# Substitutions in a minibinder against a YjcQ family protein

Target, a YjcQ family protein from Ligilactobacillus salivarius: MDKESIVYDILEKLGRGEEANFTEYGIDQKEFGDIVEECQNNGYIEEASFSRAKGEIRVTFLNKAKLTSKGIKYVQDYSKSME

Starting binder, 88 residues: NNGESVISEEEIEELADALMILAKQIIKKTGEKDPKVIAKLAIKKVKTDKNVGKNFPDDQLEALKKDEKKVKKMLIKKLKKLIEEENQ

Predicted structure:
């Protein structure tokens, strides 16, 4: 899956109260964590947490994470554009 | 298990740091203040909640099984430090 599709899937699942896992996308924990952190930095999600070692994300926690209003709108807009 | 111990203090500390994230959630949710109780609950959550456990690399889960006492001790140490900082 390309990065935009991964982002959409992560956010769409979070909006349904589900937690994506990095194994669903054939990527490693660092790549998944970088994507989730970028989503949070862009203001689409909040309350994601990350554990780091040697400057790399090793574990990503989504169990407290939720979409912001901006994230909800992003998912809705993306869904409408996928015809 | 001198020459057979493959789990470094760095790996134990990485795992304890990840567990601190869960421990903070437990403190916030339950109001629990005893570091030993919080540490036990955080470790239990990793071992029993598949949604939490799947976030950890397999080598860290194996380290937790083999050296739980060392991991718990490190986690308790970090929790005591956290609680002292919140009292300042």
């Amino acid at each position: 899956m390309d990065k935009e599709s991964i982002v959409y899937d992560i956010l769409e699942k979070l909006g349904r109260g589900e937690e994506a896992n990095f194994t669903e996308y054939g990527i490693d924990q660092k790549e998944f964590g970088d994507i989730v952190e970028e989503c949070q930095n862009n203001g689409y999600i909040e309350e994601a947490s990350f554990s780091r070692a040697k400057g790399e994300i090793r574990v990503t926690f989504l169990n407290k994470a939720k979409l912001t209003s901006k994230g909800i709108k992003y998912v809705q807009d993306y869904s409408k554009s996928m015809e | 298990n001198n020459g057979e111990s493959v789990i470094s203090e760095e790996e134990i500390e990485e795992l304890a740091d990840a567990l601190m994230i869960l421990a903070k959630q437990i403190i916030k949710k339950t109001g629990e203040k005893d570091p030993k109780v919080i540490a036990k609950l955080a470790i239990k959550k990793v071992k029993t909640d598949k949604n939490v456990g799947k976030n950890f690399p397999d080598d860290q889960l194996e380290a937790l099984k083999k050296d739980e006492k060392k991991v718990k001790k490190m986690l308790i140490k970090k929790l005591k430090k956290l609680i002292e900082e919140e009292n300042q």

The site centred on target strands carrying S49 to A53 and R58 to F61, with neighbouring loops. Binder I21 and L22 in helix 1 and F56 in a loop gathered around target F61, while polar side chains reached target K54 and N63. All structures and binding effects described here were computed, not measured.

## 1. K45I, I76V and E85K

This mutant showed a large loss of predicted affinity against the starting design, the first baseline. Binder K45 in helix 2 had grazed target N63, while I76 and E85 in helix 5 had no lasting target contact. The mutant could not be placed reliably on the target, and no single substitution could be blamed.

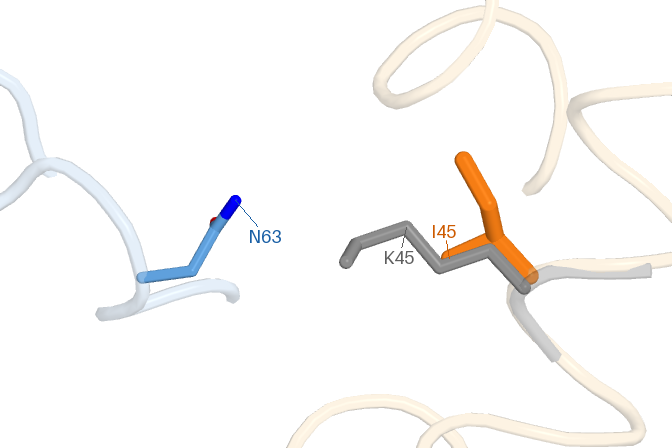
K45I beside target N63, with the old side chain gray, the new one orange and the target residue blue. Each close-up shows one of several predicted models, with close polar atoms joined by dashes; the text counts only contacts that most of the models share.

## 2. N55Q

The N55Q mutant was expected to bind far more tightly, and became the baseline. In helix 3, asparagine had only brushed the target. Glutamine hydrogen-bonded to the backbone of target A20 and rested against target T60, while binder N51 and V52 gained contacts with target E19 and N63, respectively. One extra methylene probably brought the amide within reach of the backbone.

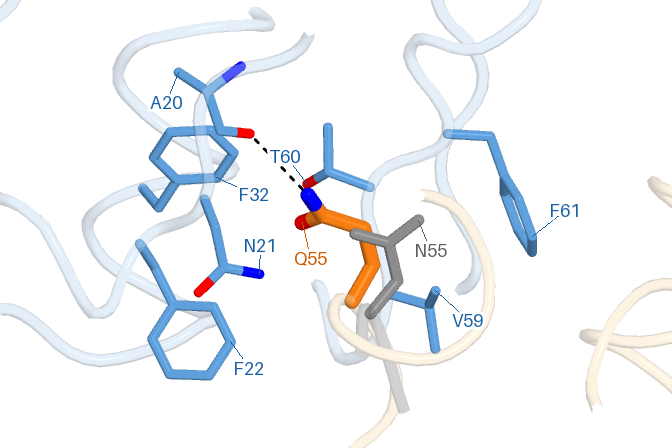
N55Q among target residues including A20, N21, T60 and F61.

## 3. K72E

K72E left predicted binding about the same and was not kept. Neither side chain at this helix 5 position engaged the target steadily, which probably explained why reversing the charge mattered little.

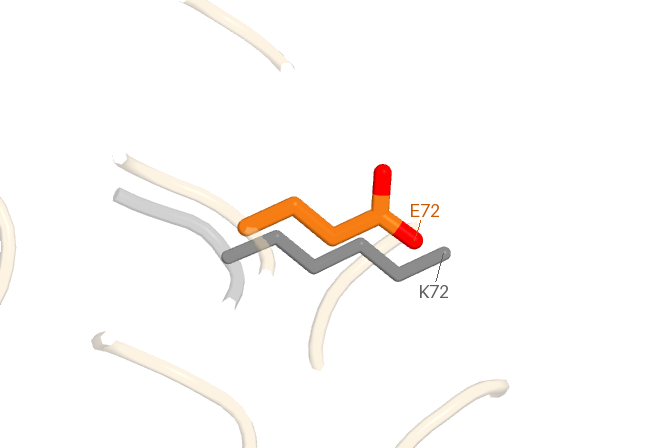
K72E, with no target residue near enough to draw.

## 4. K54A

The binder carrying K54A outperformed the baseline in predicted binding and replaced it. This helix 3 residue hydrogen-bonded to target N21 through its backbone both before and after. The bond therefore needed no lysine, although the contacts did not explain the gain.

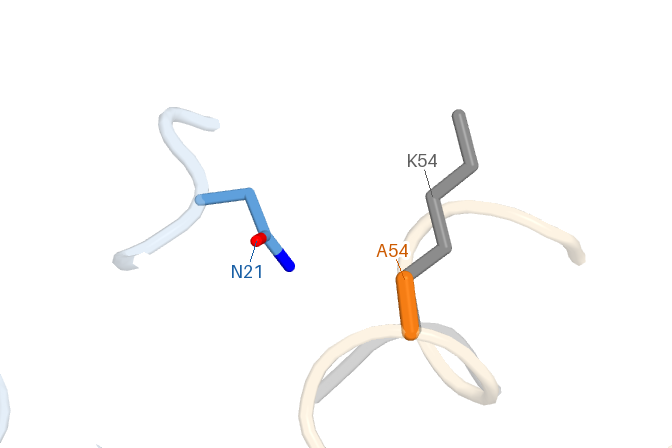
Binder K54A beside target N21.

## 5. V52I

V52I was predicted to roughly preserve affinity, and valine stayed. In helix 3, valine had touched target F61 and N63. Isoleucine kept only the latter, and binder Q55 lost its contact with target T60. A similar branched, nonpolar side chain was apparently tolerated despite these shifts.

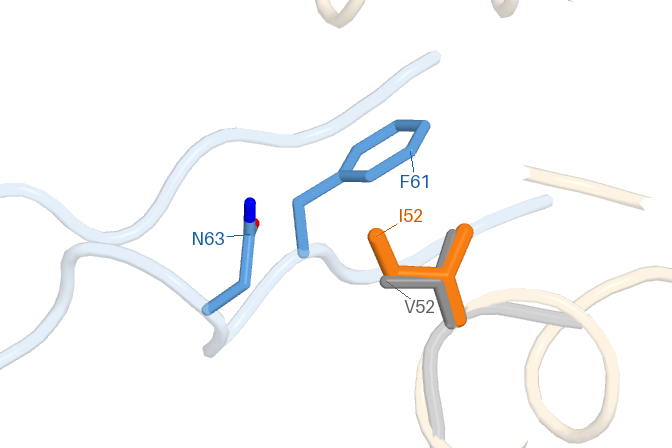
V52I beside target F61 and N63.

## 6. Q25R

Q25R brought a large loss of predicted affinity. In helix 1, glutamine had hydrogen-bonded to target N63 and lain against target K64, whereas arginine gave no dependable complex. Its greater length, or its positive charge beside that lysine, may have been responsible.

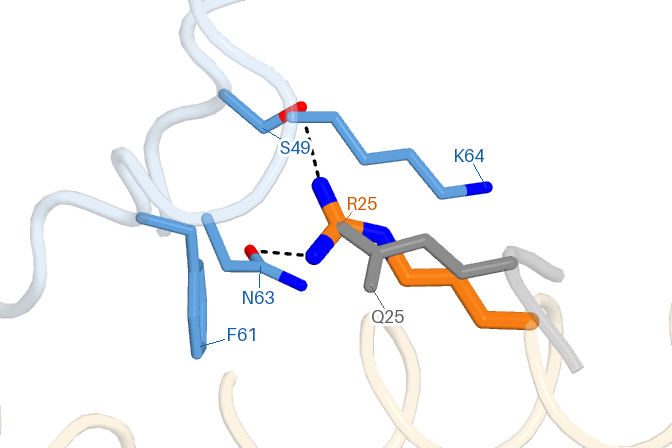
Q25R with target S49, F61, N63 and K64.

## 7. Q25E

The Q25E mutant was expected to bind far more weakly than the baseline. Glutamate retained both the bond to target N63 and the contact with target K64, so the contacts alone did not explain this. Taken with Q25R, the result suggested a preference for a neutral amide, perhaps because either charge was costly to remove from water.

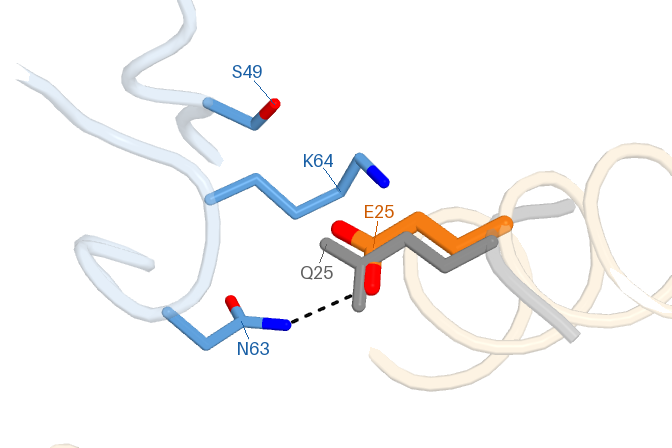
Q25E with target S49, N63 and K64.

## 8. Q55A

The computed effect of Q55A was much weaker binding. Alanine gave up the bond to target A20 and the contact with target T60. It instead touched target F61 and bonded through its backbone to target Q29, while binder A18 met target V59. These contacts apparently could not compensate, supporting the idea that glutamine's reach mattered.

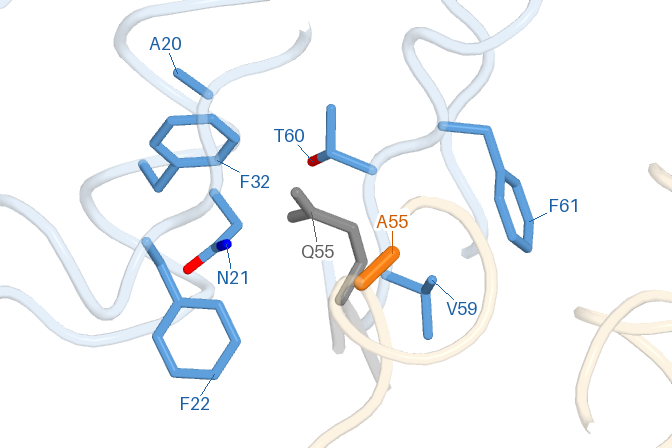
Q55A among target residues including A20, V59, T60 and F61.

## 9. K45S

The binder carrying K45S fell far short of the baseline in predicted binding. Lysine had only skimmed target N63, and serine made no lasting contact. Binder V52 also lost target N63, and binder Q55 lost target T60, so the lysine may have supported the seating of helix 3 indirectly.

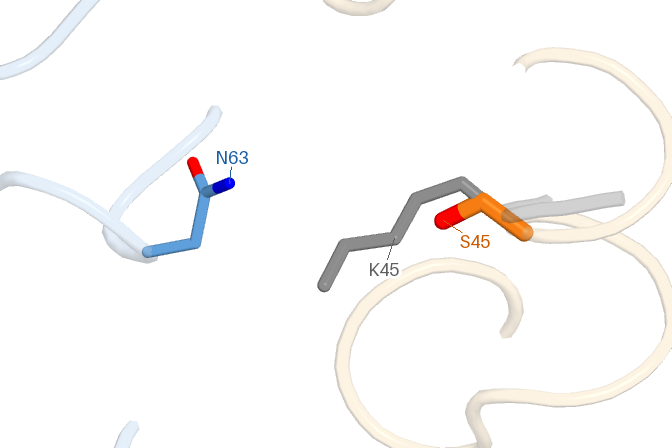
K45S near target N63.

## 10. I7V, E11S and K66G

Together, these substitutions were predicted to enhance affinity, and all three entered the baseline. They lay in a loop, helix 1 and helix 4, respectively, and none engaged the target steadily before or after. Binder K29 came close to target K64, normally an unfavorable pairing of charges. The contacts left the gain unexplained, and no one substitution could be credited.

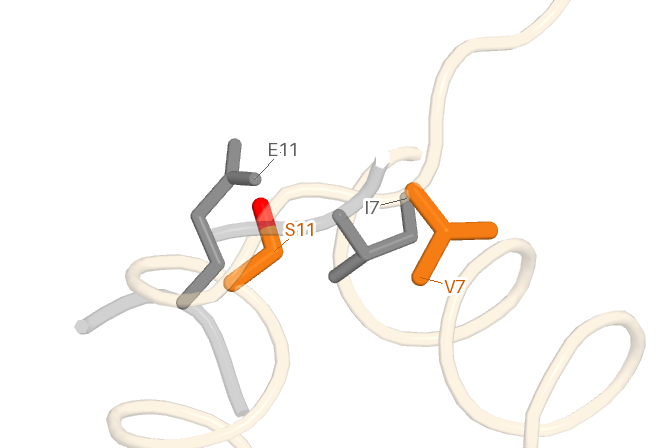
I7V and E11S, with no target residue near enough to draw.

## 11. M74V

M74V gave roughly equal predicted affinity and was not adopted. Neither methionine nor the smaller valine made lasting contact with the target from helix 5, consistent with a position outside the interface.

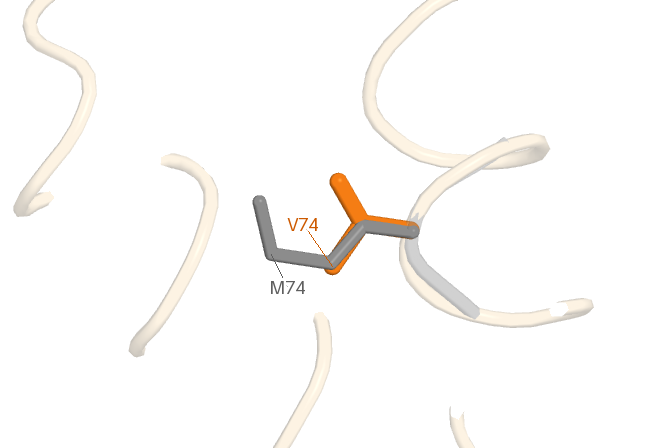
M74V, with no target residue within drawing range.

## 12. E14Q, N51L and P57D

This mutant was expected to bind more weakly than the baseline. In helix 1, Q14 still touched target A53 but lost the salt bridge to target R58. Binder D57, replacing a loop proline with only glancing contacts, paired with that arginine and touched target Q29. In helix 3, L51 lay against target E19 as asparagine had.

Elsewhere, binder A18 gained contacts with target S51 and V59, binder K29 left target K64, and binder A54 traded its bond to target N21 for simple packing. The lost polar bonds, or leucine beside a charged residue, may have outweighed the gains, but the effects could not be separated.

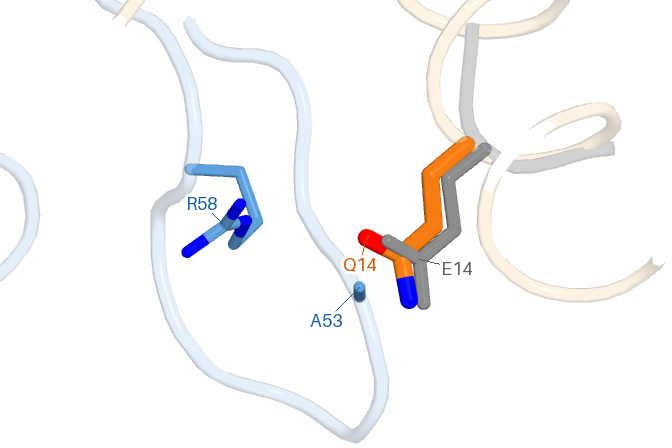
E14Q beside target A53 and R58.

## 13. E10P, I21V and N51P

The modelled effect of these substitutions was far weaker binding, with no reliable placement on the target. Binder E10 in helix 1 had formed a salt bridge with target K54, binder I21 had covered target F50, S51 and F61, and binder N51 had touched target E19. Prolines could have distorted both helices, and valine offered less packing surface, but neither cause was isolated.

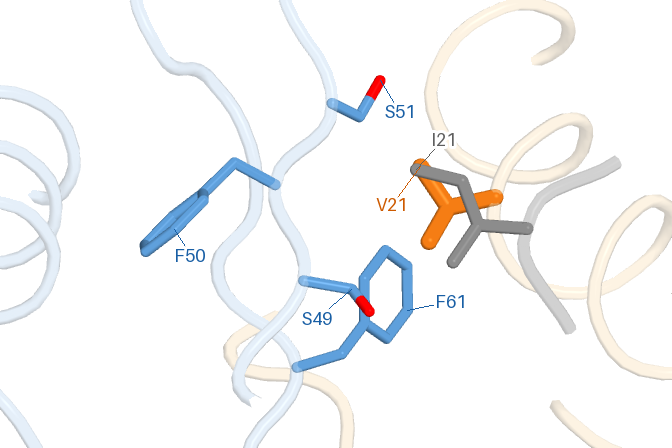
I21V with target S49, F50, S51 and F61.

## 14. V52S

The binder carrying V52S greatly underperformed the baseline in predicted binding. Serine lost valine's contacts with target F61 and N63, and binder K29 moved away from target K64. Since isoleucine had been tolerated, this position probably needed nonpolar bulk that a small hydroxyl side chain could not supply.

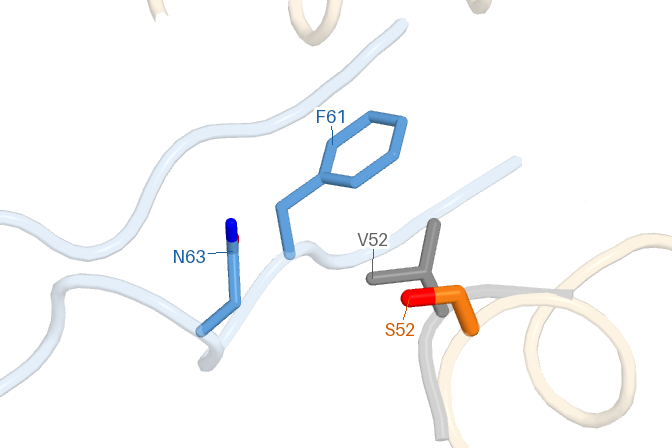
V52S beside target F61 and N63.

## 15. F56W

F56W was predicted to reduce affinity sharply. Like phenylalanine, tryptophan in this loop lay against target V59 and F61. It added a backbone bond to target Q29, against which binder P57 now also rested. However, binder V52 lost target F61 and N63, suggesting that the larger ring displaced neighbouring packing.

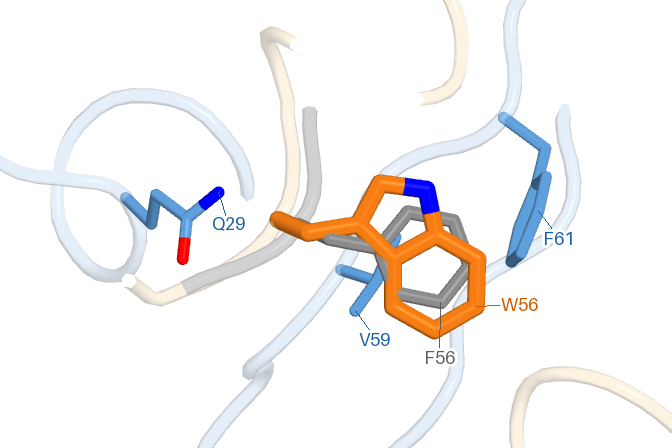
F56W with target Q29, V59 and F61.

## 16. A54N

A54N left predicted affinity about level, and alanine stayed. The backbone bond to target N21 persisted, as it had with lysine and alanine, so it appeared largely indifferent to the side chain.

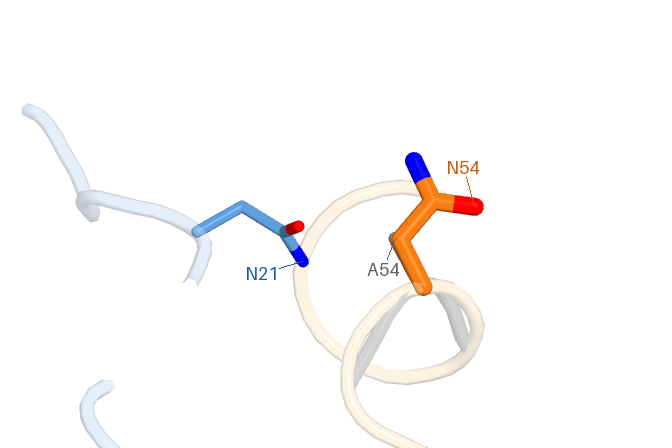
A54N beside target N21.

## 17. K45M

The K45M mutant was expected to bind more weakly than the baseline. Methionine grazed target N63 just as lysine had, so the contacts offered no explanation. The loss was milder than with serine, hinting that a long side chain and a positive charge might each have contributed.

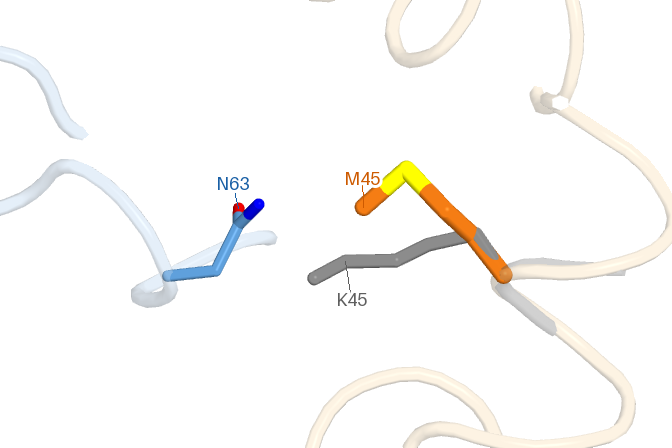
K45M near target N63.

## 18. E14R, Q25L and V52W

The predicted effect of this combination was far weaker binding, and no trustworthy complex emerged. Arginine replaced the acidic partner of target R58, leucine removed the amide that bonded to target N63, and tryptophan added bulk where valine had fitted against target F61 and N63. Any of these could have contributed.

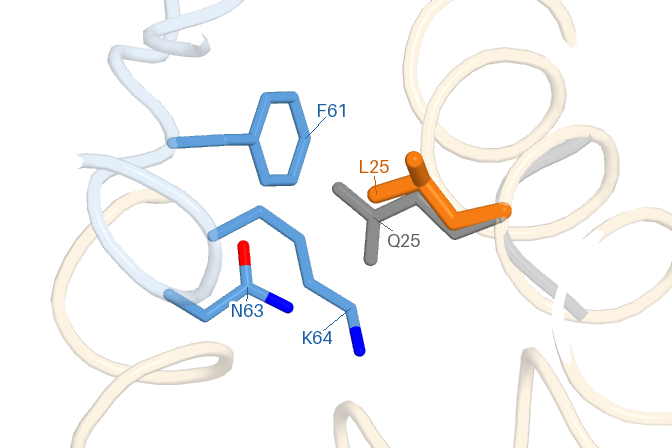
Q25L with target F61, N63 and K64, the mutant overlaid on the baseline's pose.

## What this target wants from a binder

The best design was mutant 10, carrying I7V, E11S, K54A, N55Q and K66G, and it was predicted to bind far more tightly than the start.

Final sequence: NNGESVVSEESIEELADALMILAKQIIKKTGEKDPKVIAKLAIKKVKTDKNVGAQFPDDQLEALKGDEKKVKKMLIKKLKKLIEEENQ

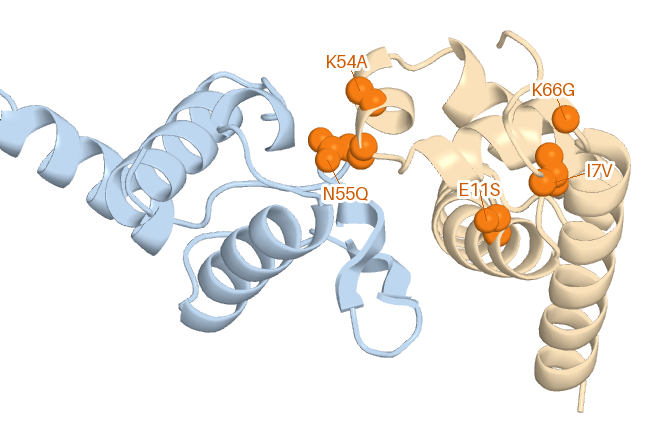
The final complex, with the target pale blue, the binder pale orange and side chains differing from the start as orange spheres.

The predictions favored a closely fitted nonpolar cluster around target F61, built from binder I21, L22, V52 and F56. Position 52 suited valine or isoleucine, and position 56 suited phenylalanine. Around this cluster they favored two glutamines: binder Q25 bonding to target N63, and binder Q55 reaching the backbone of target A20.

Binder position 54 bonded through its backbone and did well with alanine or asparagine, while position 45 preferred lysine despite scant direct contact. Binder E10 and E14 paired with target K54 and R58, although neither they nor binder I21 and L22 were tested alone.

The predictions argued against a charge at binder position 25, a shorter side chain at 55, serine at 52, a larger ring at 56, and replacing K45. New contacts did not ensure better predicted binding when they came at the expense of existing ones.